# Single changes in a nanobody against octopus D-dopachrome decarboxylase

The starting design was a nanobody (VHH) of 120 residues, modelled against D-dopachrome decarboxylase from Octopus, on which it had no reliably placed position. All structures and binding effects described here were inferred by computation, and none was observed in an experiment.

Target sequence: MPICLLRTSLPRTGIPKAFEKHLSHKIAELLGKPIEKMSVIVHSDLAFCRAGSYDPAAFLEIRAIDVITASTTPKYTQVMVDYLSHNLSLPKERVYLQYVPLDKTHVGSGAP

Starting nanobody: QVQLQESGGGLVQPGGSLRLSCAASGSISSFGAIGWYRQDPGKGRELVALILRGGQPRYAGSVKGRFTISRDNAKNTVYLEMSSLKPEDTAVYYCNAKDFESEEPLIDFWGQGTQVTVSS

Folding the sequences together gives this model.
Amino acid sequence: MPICLLRTSLPRTGIPKAFEKHLSHKIAELLGKPIEKMSVIVHSDLAFCRAGSYDPAAFLEIRAIDVITASTTPKYTQVMVDYLSHNLSLPKERVYLQYVPLDKTHVGSGAP
Amino acid sequence: QVQLQESGGGLVQPGGSLRLSCAASGSISSFGAIGWYRQDPGKGRELVALILRGGQPRYAGSVKGRFTISRDNAKNTVYLEMSSLKPEDTAVYYCNAKDFESEEPLIDFWGQGTQVTVSS
Repeated sequence: MPICLLRTSLPRTGIPKAFEKHLSHKIAELLGKPIEKMSVIVHSDLAFCRAGSYDPAAFLEIRAIDVITASTTPKYTQVMVDYLSHNLSLPKERVYLQYVPLDKTHVGSGAP
Repeated sequence: QVQLQESGGGLVQPGGSLRLSCAASGSISSFGAIGWYRQDPGKGRELVALILRGGQPRYAGSVKGRFTISRDNAKNTVYLEMSSLKPEDTAVYYCNAKDFESEEPLIDFWGQGTQVTVSS
């Protein structure tokens, strides 16, 4: 049940069409999770100040069960910074990751 | 298929200036992003500057204030005006275009590169 939130000051026209779908597949592959369990939301056009700067930036929050540990997140960050920097045309130093481990008893779904 | 051809690289002294050009075989106004990456030997390509469709230019921090990206849609050409060049700007510079309108897959186009060398 990964829940992923990409927040960025980029205008929507600066983000590839259907990027939510492409990002879903990328993160599913990275985490080893099935694509049908992925939720990805992209929030564009945000007022975003980072390190005292309004220069464009992107912040990806990844919430997932079981796969977020001190040993896994450094590799996830390396992969996702490269991916987002390239596809969103951002300097790597303006791409940020946050990870939130979820407890499976704290998530729910309407699916049978 | 879009082809990109860079020109304008060369040898320049520190503090000097160069202008790179990237000529596209098709319309550049439809790309979601177009501009420049650079690569040192043995390293990956890093962003230098890009223009988003309808958006402001974007620059790497190391070149902001020294480099200016622009485009001429009628000539299907993107320019990088480089000034106050430093030895650390020495690299192969690649033109890159991204097609944000394709639904599958994410598509990049690359030029073959032009060498910029900043040395006394």

Residues are numbered sequentially along each chain, without an antibody numbering scheme. Each mutant was compared with the parent sequence, meaning the best design up to that point.

## K98N

Lys98, in the nanobody's CDR3 loop, was replaced by the shorter, neutral asparagine. The lysine had no contacts that could be assigned with confidence. The mutant came out behind in the prediction and was dropped. Its placement was also uncertain, so no contact could explain the loss.

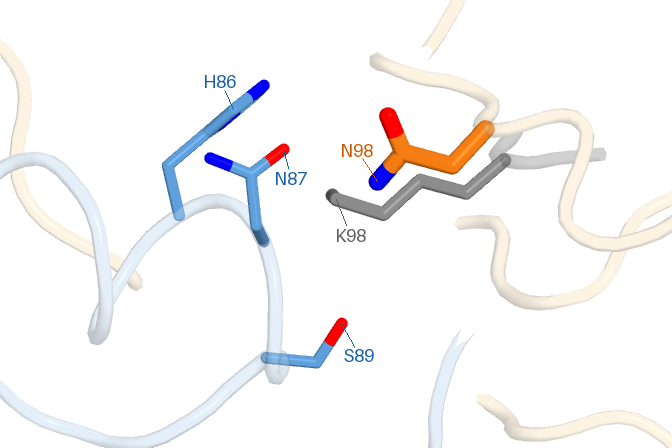
K98N near target His86, Asn87 and Ser89, with the old side chain gray, the new one orange and target residues blue. Here and below, any dashes link polar atoms that lie close in one sampled model; the description keeps to bonds found in a majority of the models.

## F100L

Phe100 of CDR3, likewise without dependable contacts, became leucine. Predicted binding improved, and F100L was carried forward. The nanobody now had a defined position, with Leu100 resting against target Gly14 and Pro16 and forming a backbone-to-backbone hydrogen bond with target Lys17. A smaller, flexible nonpolar side chain may have fitted this surface more easily than a rigid ring.

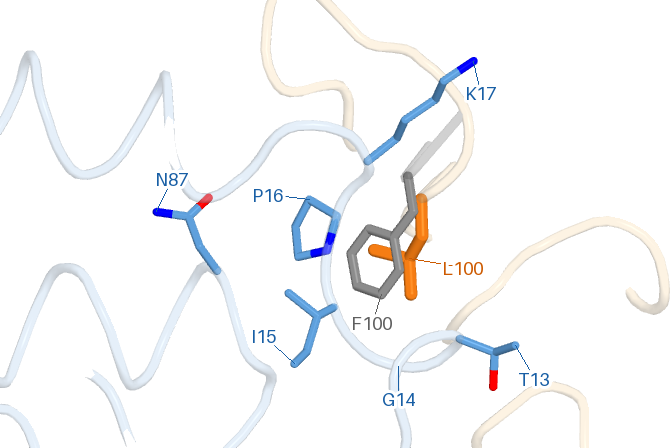
F100L beside target Gly14, Pro16 and Lys17.

## L50V

Leu50 in CDR2 lay against target Ser89 and was shortened to valine. The change was expected to enhance affinity and joined the parent sequence. Val50 touched the same serine, so the contacts did not explain the gain, although a compact side chain may have eased a tight fit.

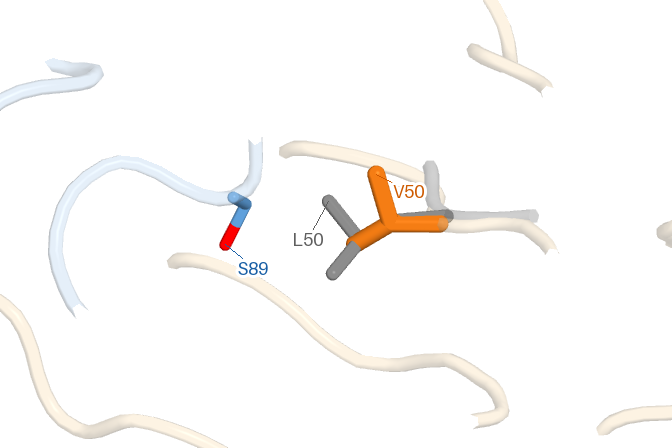
L50V beside target Ser89.

## D108E

Asp108 in CDR3, hydrogen-bonded to target His86, was lengthened to glutamate. Predicted binding was essentially unchanged, and aspartate stayed. Glu108 kept the bond and also leaned on the histidine, while the nanobody's Tyr37 and Lys98 lost their bonds to the His86 backbone and made other contacts. These exchanges may have cancelled out.

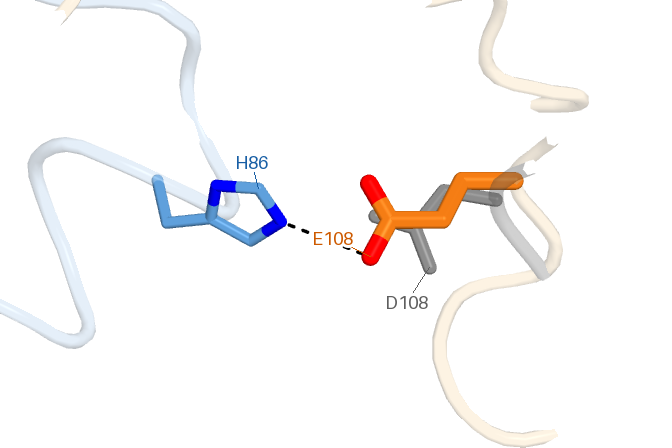
D108E beside target His86.

## L100V

Valine replaced Leu100, which covered target Gly14 and Pro16. This mutant was inferior by the score and was set aside. Val100 retained Pro16 and the backbone bond to target Lys17 but no longer reached Gly14, suggesting that it was too short to fill the site.

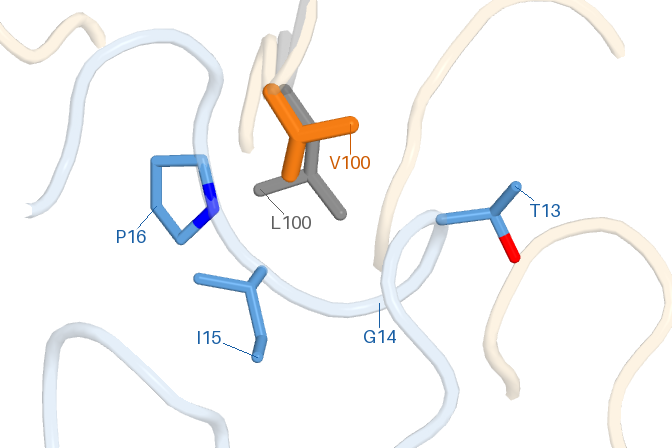
L100V beside target Gly14 and Pro16.

## S30K

Ser30 in CDR1 had no persistent contact with the target and was changed to lysine. The prediction hardly moved, so serine remained. Lys30 found no partner either, which probably left its charge with little to do. The nanobody's Leu106 lost contact with target Phe19 at no evident cost.

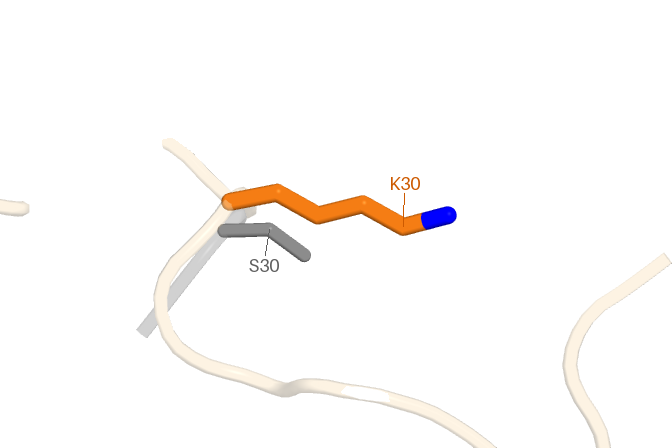
S30K, with no target residue close enough to draw.

## F31L

The neighbouring Phe31, also without a lasting target contact, became leucine. Mutant and parent were about level in the prediction, and the change was not kept. Leu31 made no regular contact, consistent with this part of CDR1 lying outside the interface.

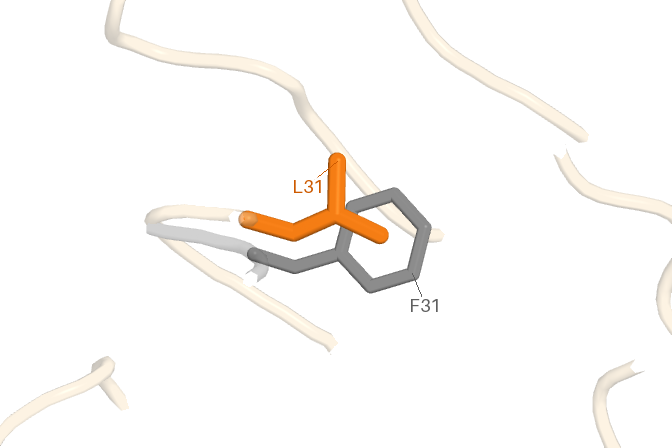
F31L, with no target residue within drawing range.

## E104Y

Glu104 in CDR3 formed a salt bridge with target Lys21 and was exchanged for tyrosine. Expected affinity stayed about the same, and glutamate was retained. Tyr104 gave up the charge pair and lay against target His22. Either the new contact compensated or the salt bridge had contributed little, as is common where water competes for the charges.

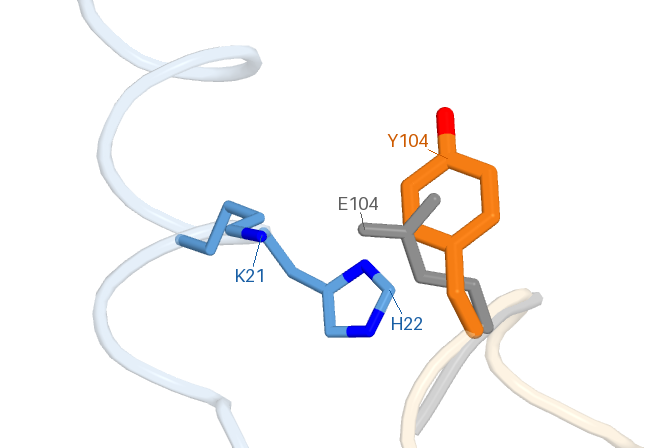
E104Y beside target Lys21 and His22.

## L100W

Tryptophan was substituted for Leu100, the residue against target Gly14 and Pro16. The mutant came out far behind in the prediction and was discarded. Trp100 kept those contacts and the backbone bond, and added target Ile15, but the nanobody's Glu103 lost its salt bridge with target Lys17. The bulky ring probably disturbed the seating of the loop, in keeping with leucine's advantage over phenylalanine. Touching more of the target did not mean fitting it better.

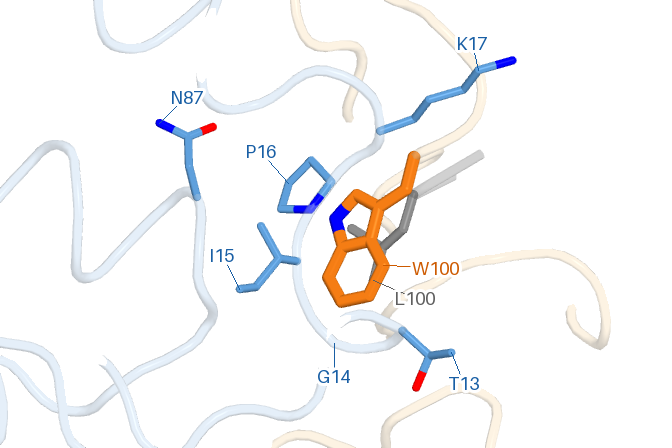
W100 replacing L100 (L100W) beside target Gly14, Ile15, Pro16 and Lys17.

## R58I

Arg58 in CDR2 was changed to isoleucine. The arginine had touched target Pro56 and hydrogen-bonded to the backbone of target Leu88 and Ser89. Predicted binding improved greatly, and this mutant became the parent sequence. Ile58 lay against both Pro56 and Pro91 of the target, and the nanobody's Leu52 gained a contact with target Pro11. Proline rings offer nonpolar surfaces, and covering them was probably worth more than hydrogen bonds that required a flexible, charged side chain to shed water.

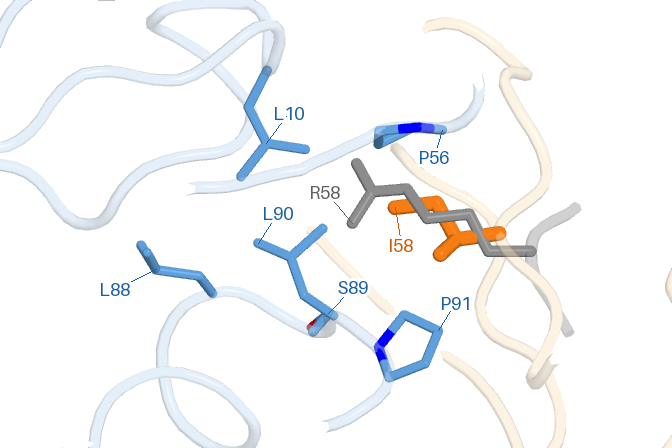
R58I among target Pro56, Leu88, Ser89 and Pro91.

## S102Q

Ser102 in CDR3, which only grazed target Lys17, became glutamine. No appreciable effect on affinity was predicted, and serine stayed. The longer side chain was just as marginal to Lys17, so its extra reach apparently offered nothing.

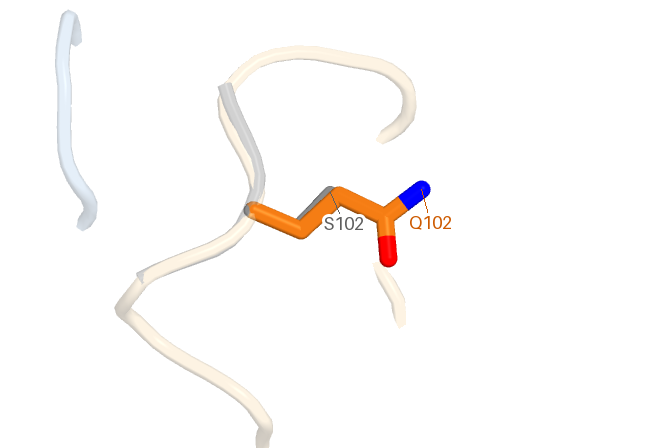
S102Q, with no target residue near enough to show.

## I58A

Ile58, in contact with target Pro56 and Pro91, was trimmed to alanine. The change was expected to reduce affinity and was rejected. Ala58 touched only Pro56, and several CDR3 contacts rearranged, including loss of the bridge from Glu104 to target Lys21. Simply lacking arginine thus seemed insufficient: the position appeared to need enough nonpolar bulk to reach both prolines.

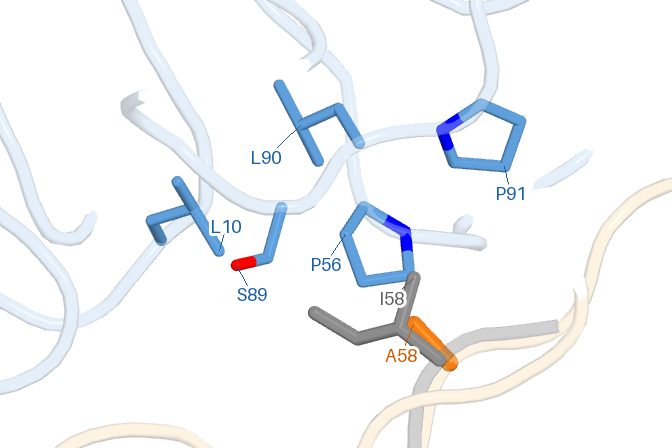
I58A near target Pro56 and Pro91.

## D108S

Serine took the place of Asp108, a hydrogen-bond partner of target His86. The score showed no clear difference, leaving the parent in place. Ser108 merely brushed the histidine, which suggested that the bond was dispensable.

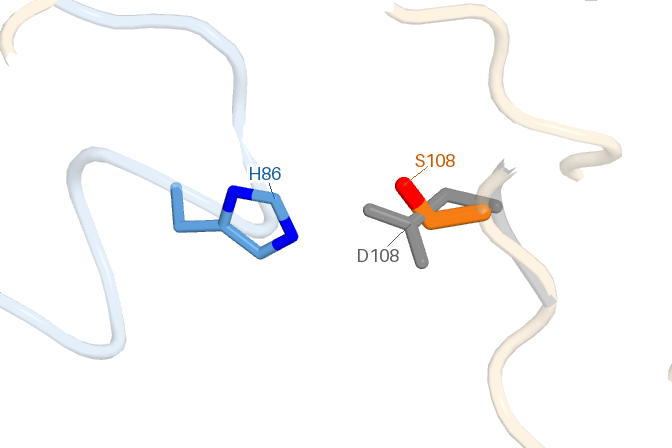
D108S near target His86.

## E104D

Glu104, which in this parent paired with target Lys21 and touched target His22, was shortened to aspartate. Predicted binding was much the same, and the change was not adopted. Asp104 kept the His22 contact but lost the salt bridge. Since neither replacement had been penalized, the bridge probably mattered little.

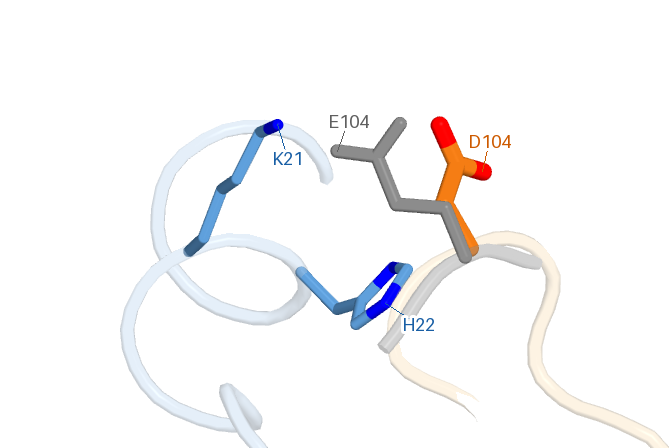
E104D beside target Lys21 and His22.

## L106H

Leu106 in CDR3 nestled against target Pro16, Phe19 and His22 and was replaced by histidine. The mutant roughly tied with its parent in the prediction, so leucine remained. His106 held no stable contact, and Glu104 lost its salt bridge. However, the nanobody's Pro105 now met target His22 and its Ile107 met target Pro16, so these neighbours may have covered for the missing leucine.

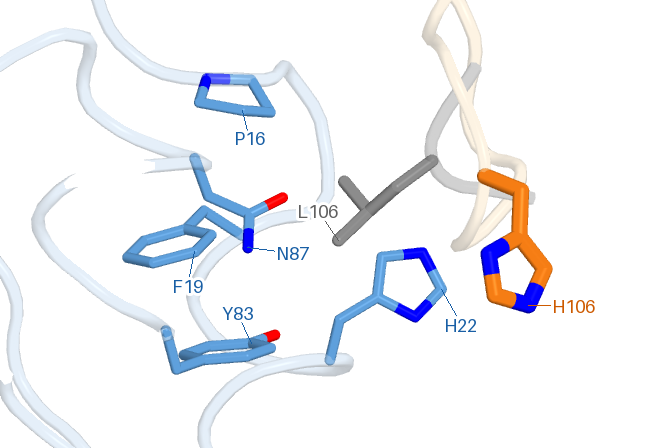
L106H near target Pro16, Phe19 and His22.

## L100R

Leu100, lying on target Gly14 and Pro16, was changed to arginine. Predicted binding was reduced, and the parent stood. Arg100 kept Pro16 and hydrogen-bonded to target Ser89 and the backbone of target Asn87. It lost Gly14 and the backbone bond to target Lys17, and the nanobody's Glu103 no longer paired with that lysine. The new polar contacts apparently could not replace leucine's close fit.

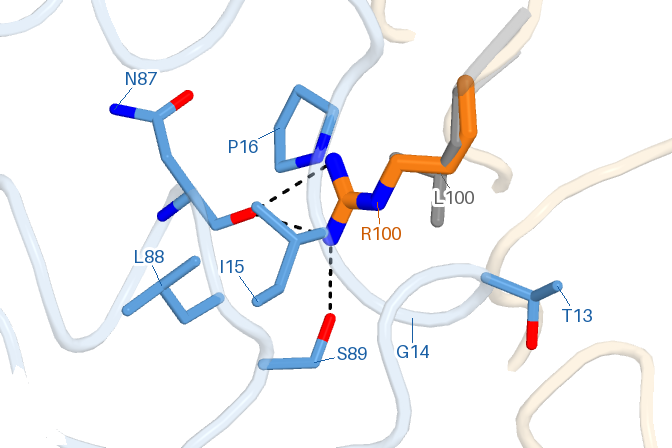
L100R among target Gly14, Pro16, Asn87 and Ser89.

## D108G

Glycine replaced Asp108, removing the side chain that bonded to target His86. Expected affinity was effectively unaltered, and aspartate was kept. Gly108 had no sustained target contact. Together with the glutamate and serine mutants, this implied that the side chain here contributed little.

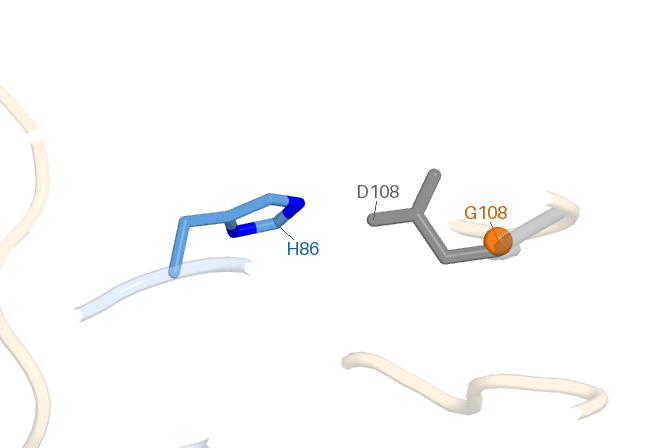
D108G near target His86.

## V50H

Val50, adjoining target Ser89, was changed to histidine. The mutant fell behind in the prediction and was not retained. His50 touched Ser89 and added a hydrogen bond to it, but the nanobody's Ile58 shifted from target Pro56 and Pro91 onto target Ser89 and Leu90. The larger residue probably crowded the site and displaced a more valuable contact, which would also fit valine's advantage over leucine.

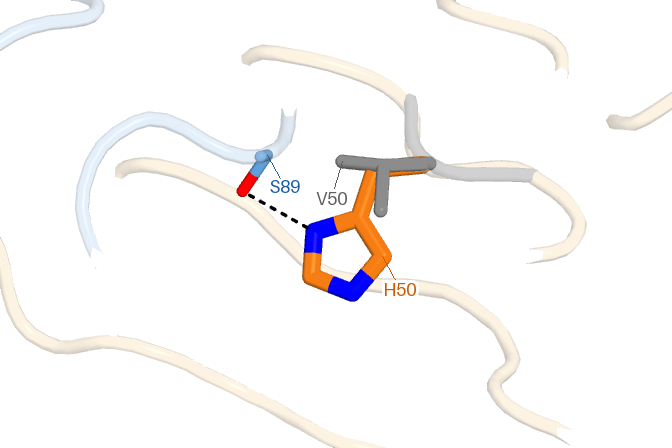
V50H beside target Ser89.

## The final design

The best design carried F100L/L50V/R58I. It came out far ahead of the start in the prediction, and its interface was modelled with confidence.

Final nanobody: QVQLQESGGGLVQPGGSLRLSCAASGSISSFGAIGWYRQDPGKGRELVAVILRGGQPIYAGSVKGRFTISRDNAKNTVYLEMSSLKPEDTAVYYCNAKDLESEEPLIDFWGQGTQVTVSS

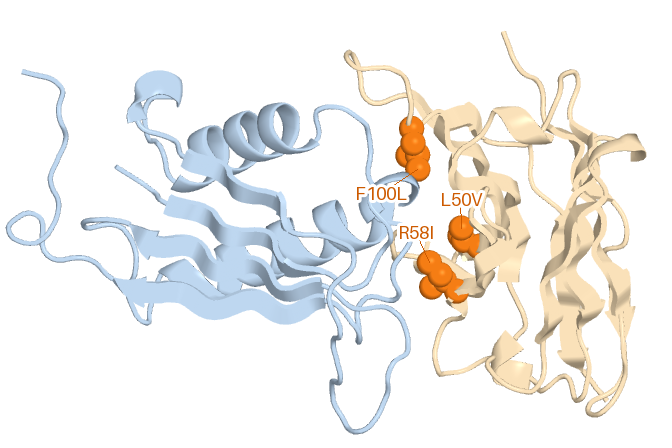
The whole final complex, with the target pale blue, the nanobody pale orange and side chains that differ from the start as orange spheres.

## What the predictions favor for this target

The predictions favored well-sized aliphatic side chains at three nanobody positions. At 100, leucine covered target Gly14 and Pro16 while its backbone bonded to target Lys17. At 58, isoleucine spanned target Pro56 and Pro91. At 50, compact valine met target Ser89 and appeared to leave Ile58 room to reach both prolines.

Other nanobody residues completed the modelled interface. Tyr37, Lys98 and Trp110 gathered around target His86, Leu47 lay along target Ser89 to Pro91, and Leu52 touched target Pro11. Gly61, Lys64 and Glu103 made polar contacts with target Glu93, Asp55 and Lys17, respectively. Of these, only Lys98 was varied, and lysine was preferred to asparagine while the placement was still uncertain. Positions 30, 31, 102, 104, 106 and 108 tolerated the changes tried without benefiting from them.

The predictions argued against aromatic, charged or undersized residues at 100, arginine or alanine at 58, and side chains larger than valine at 50. Where new hydrogen bonds came at the expense of nonpolar fit, the computed preference was for the fit.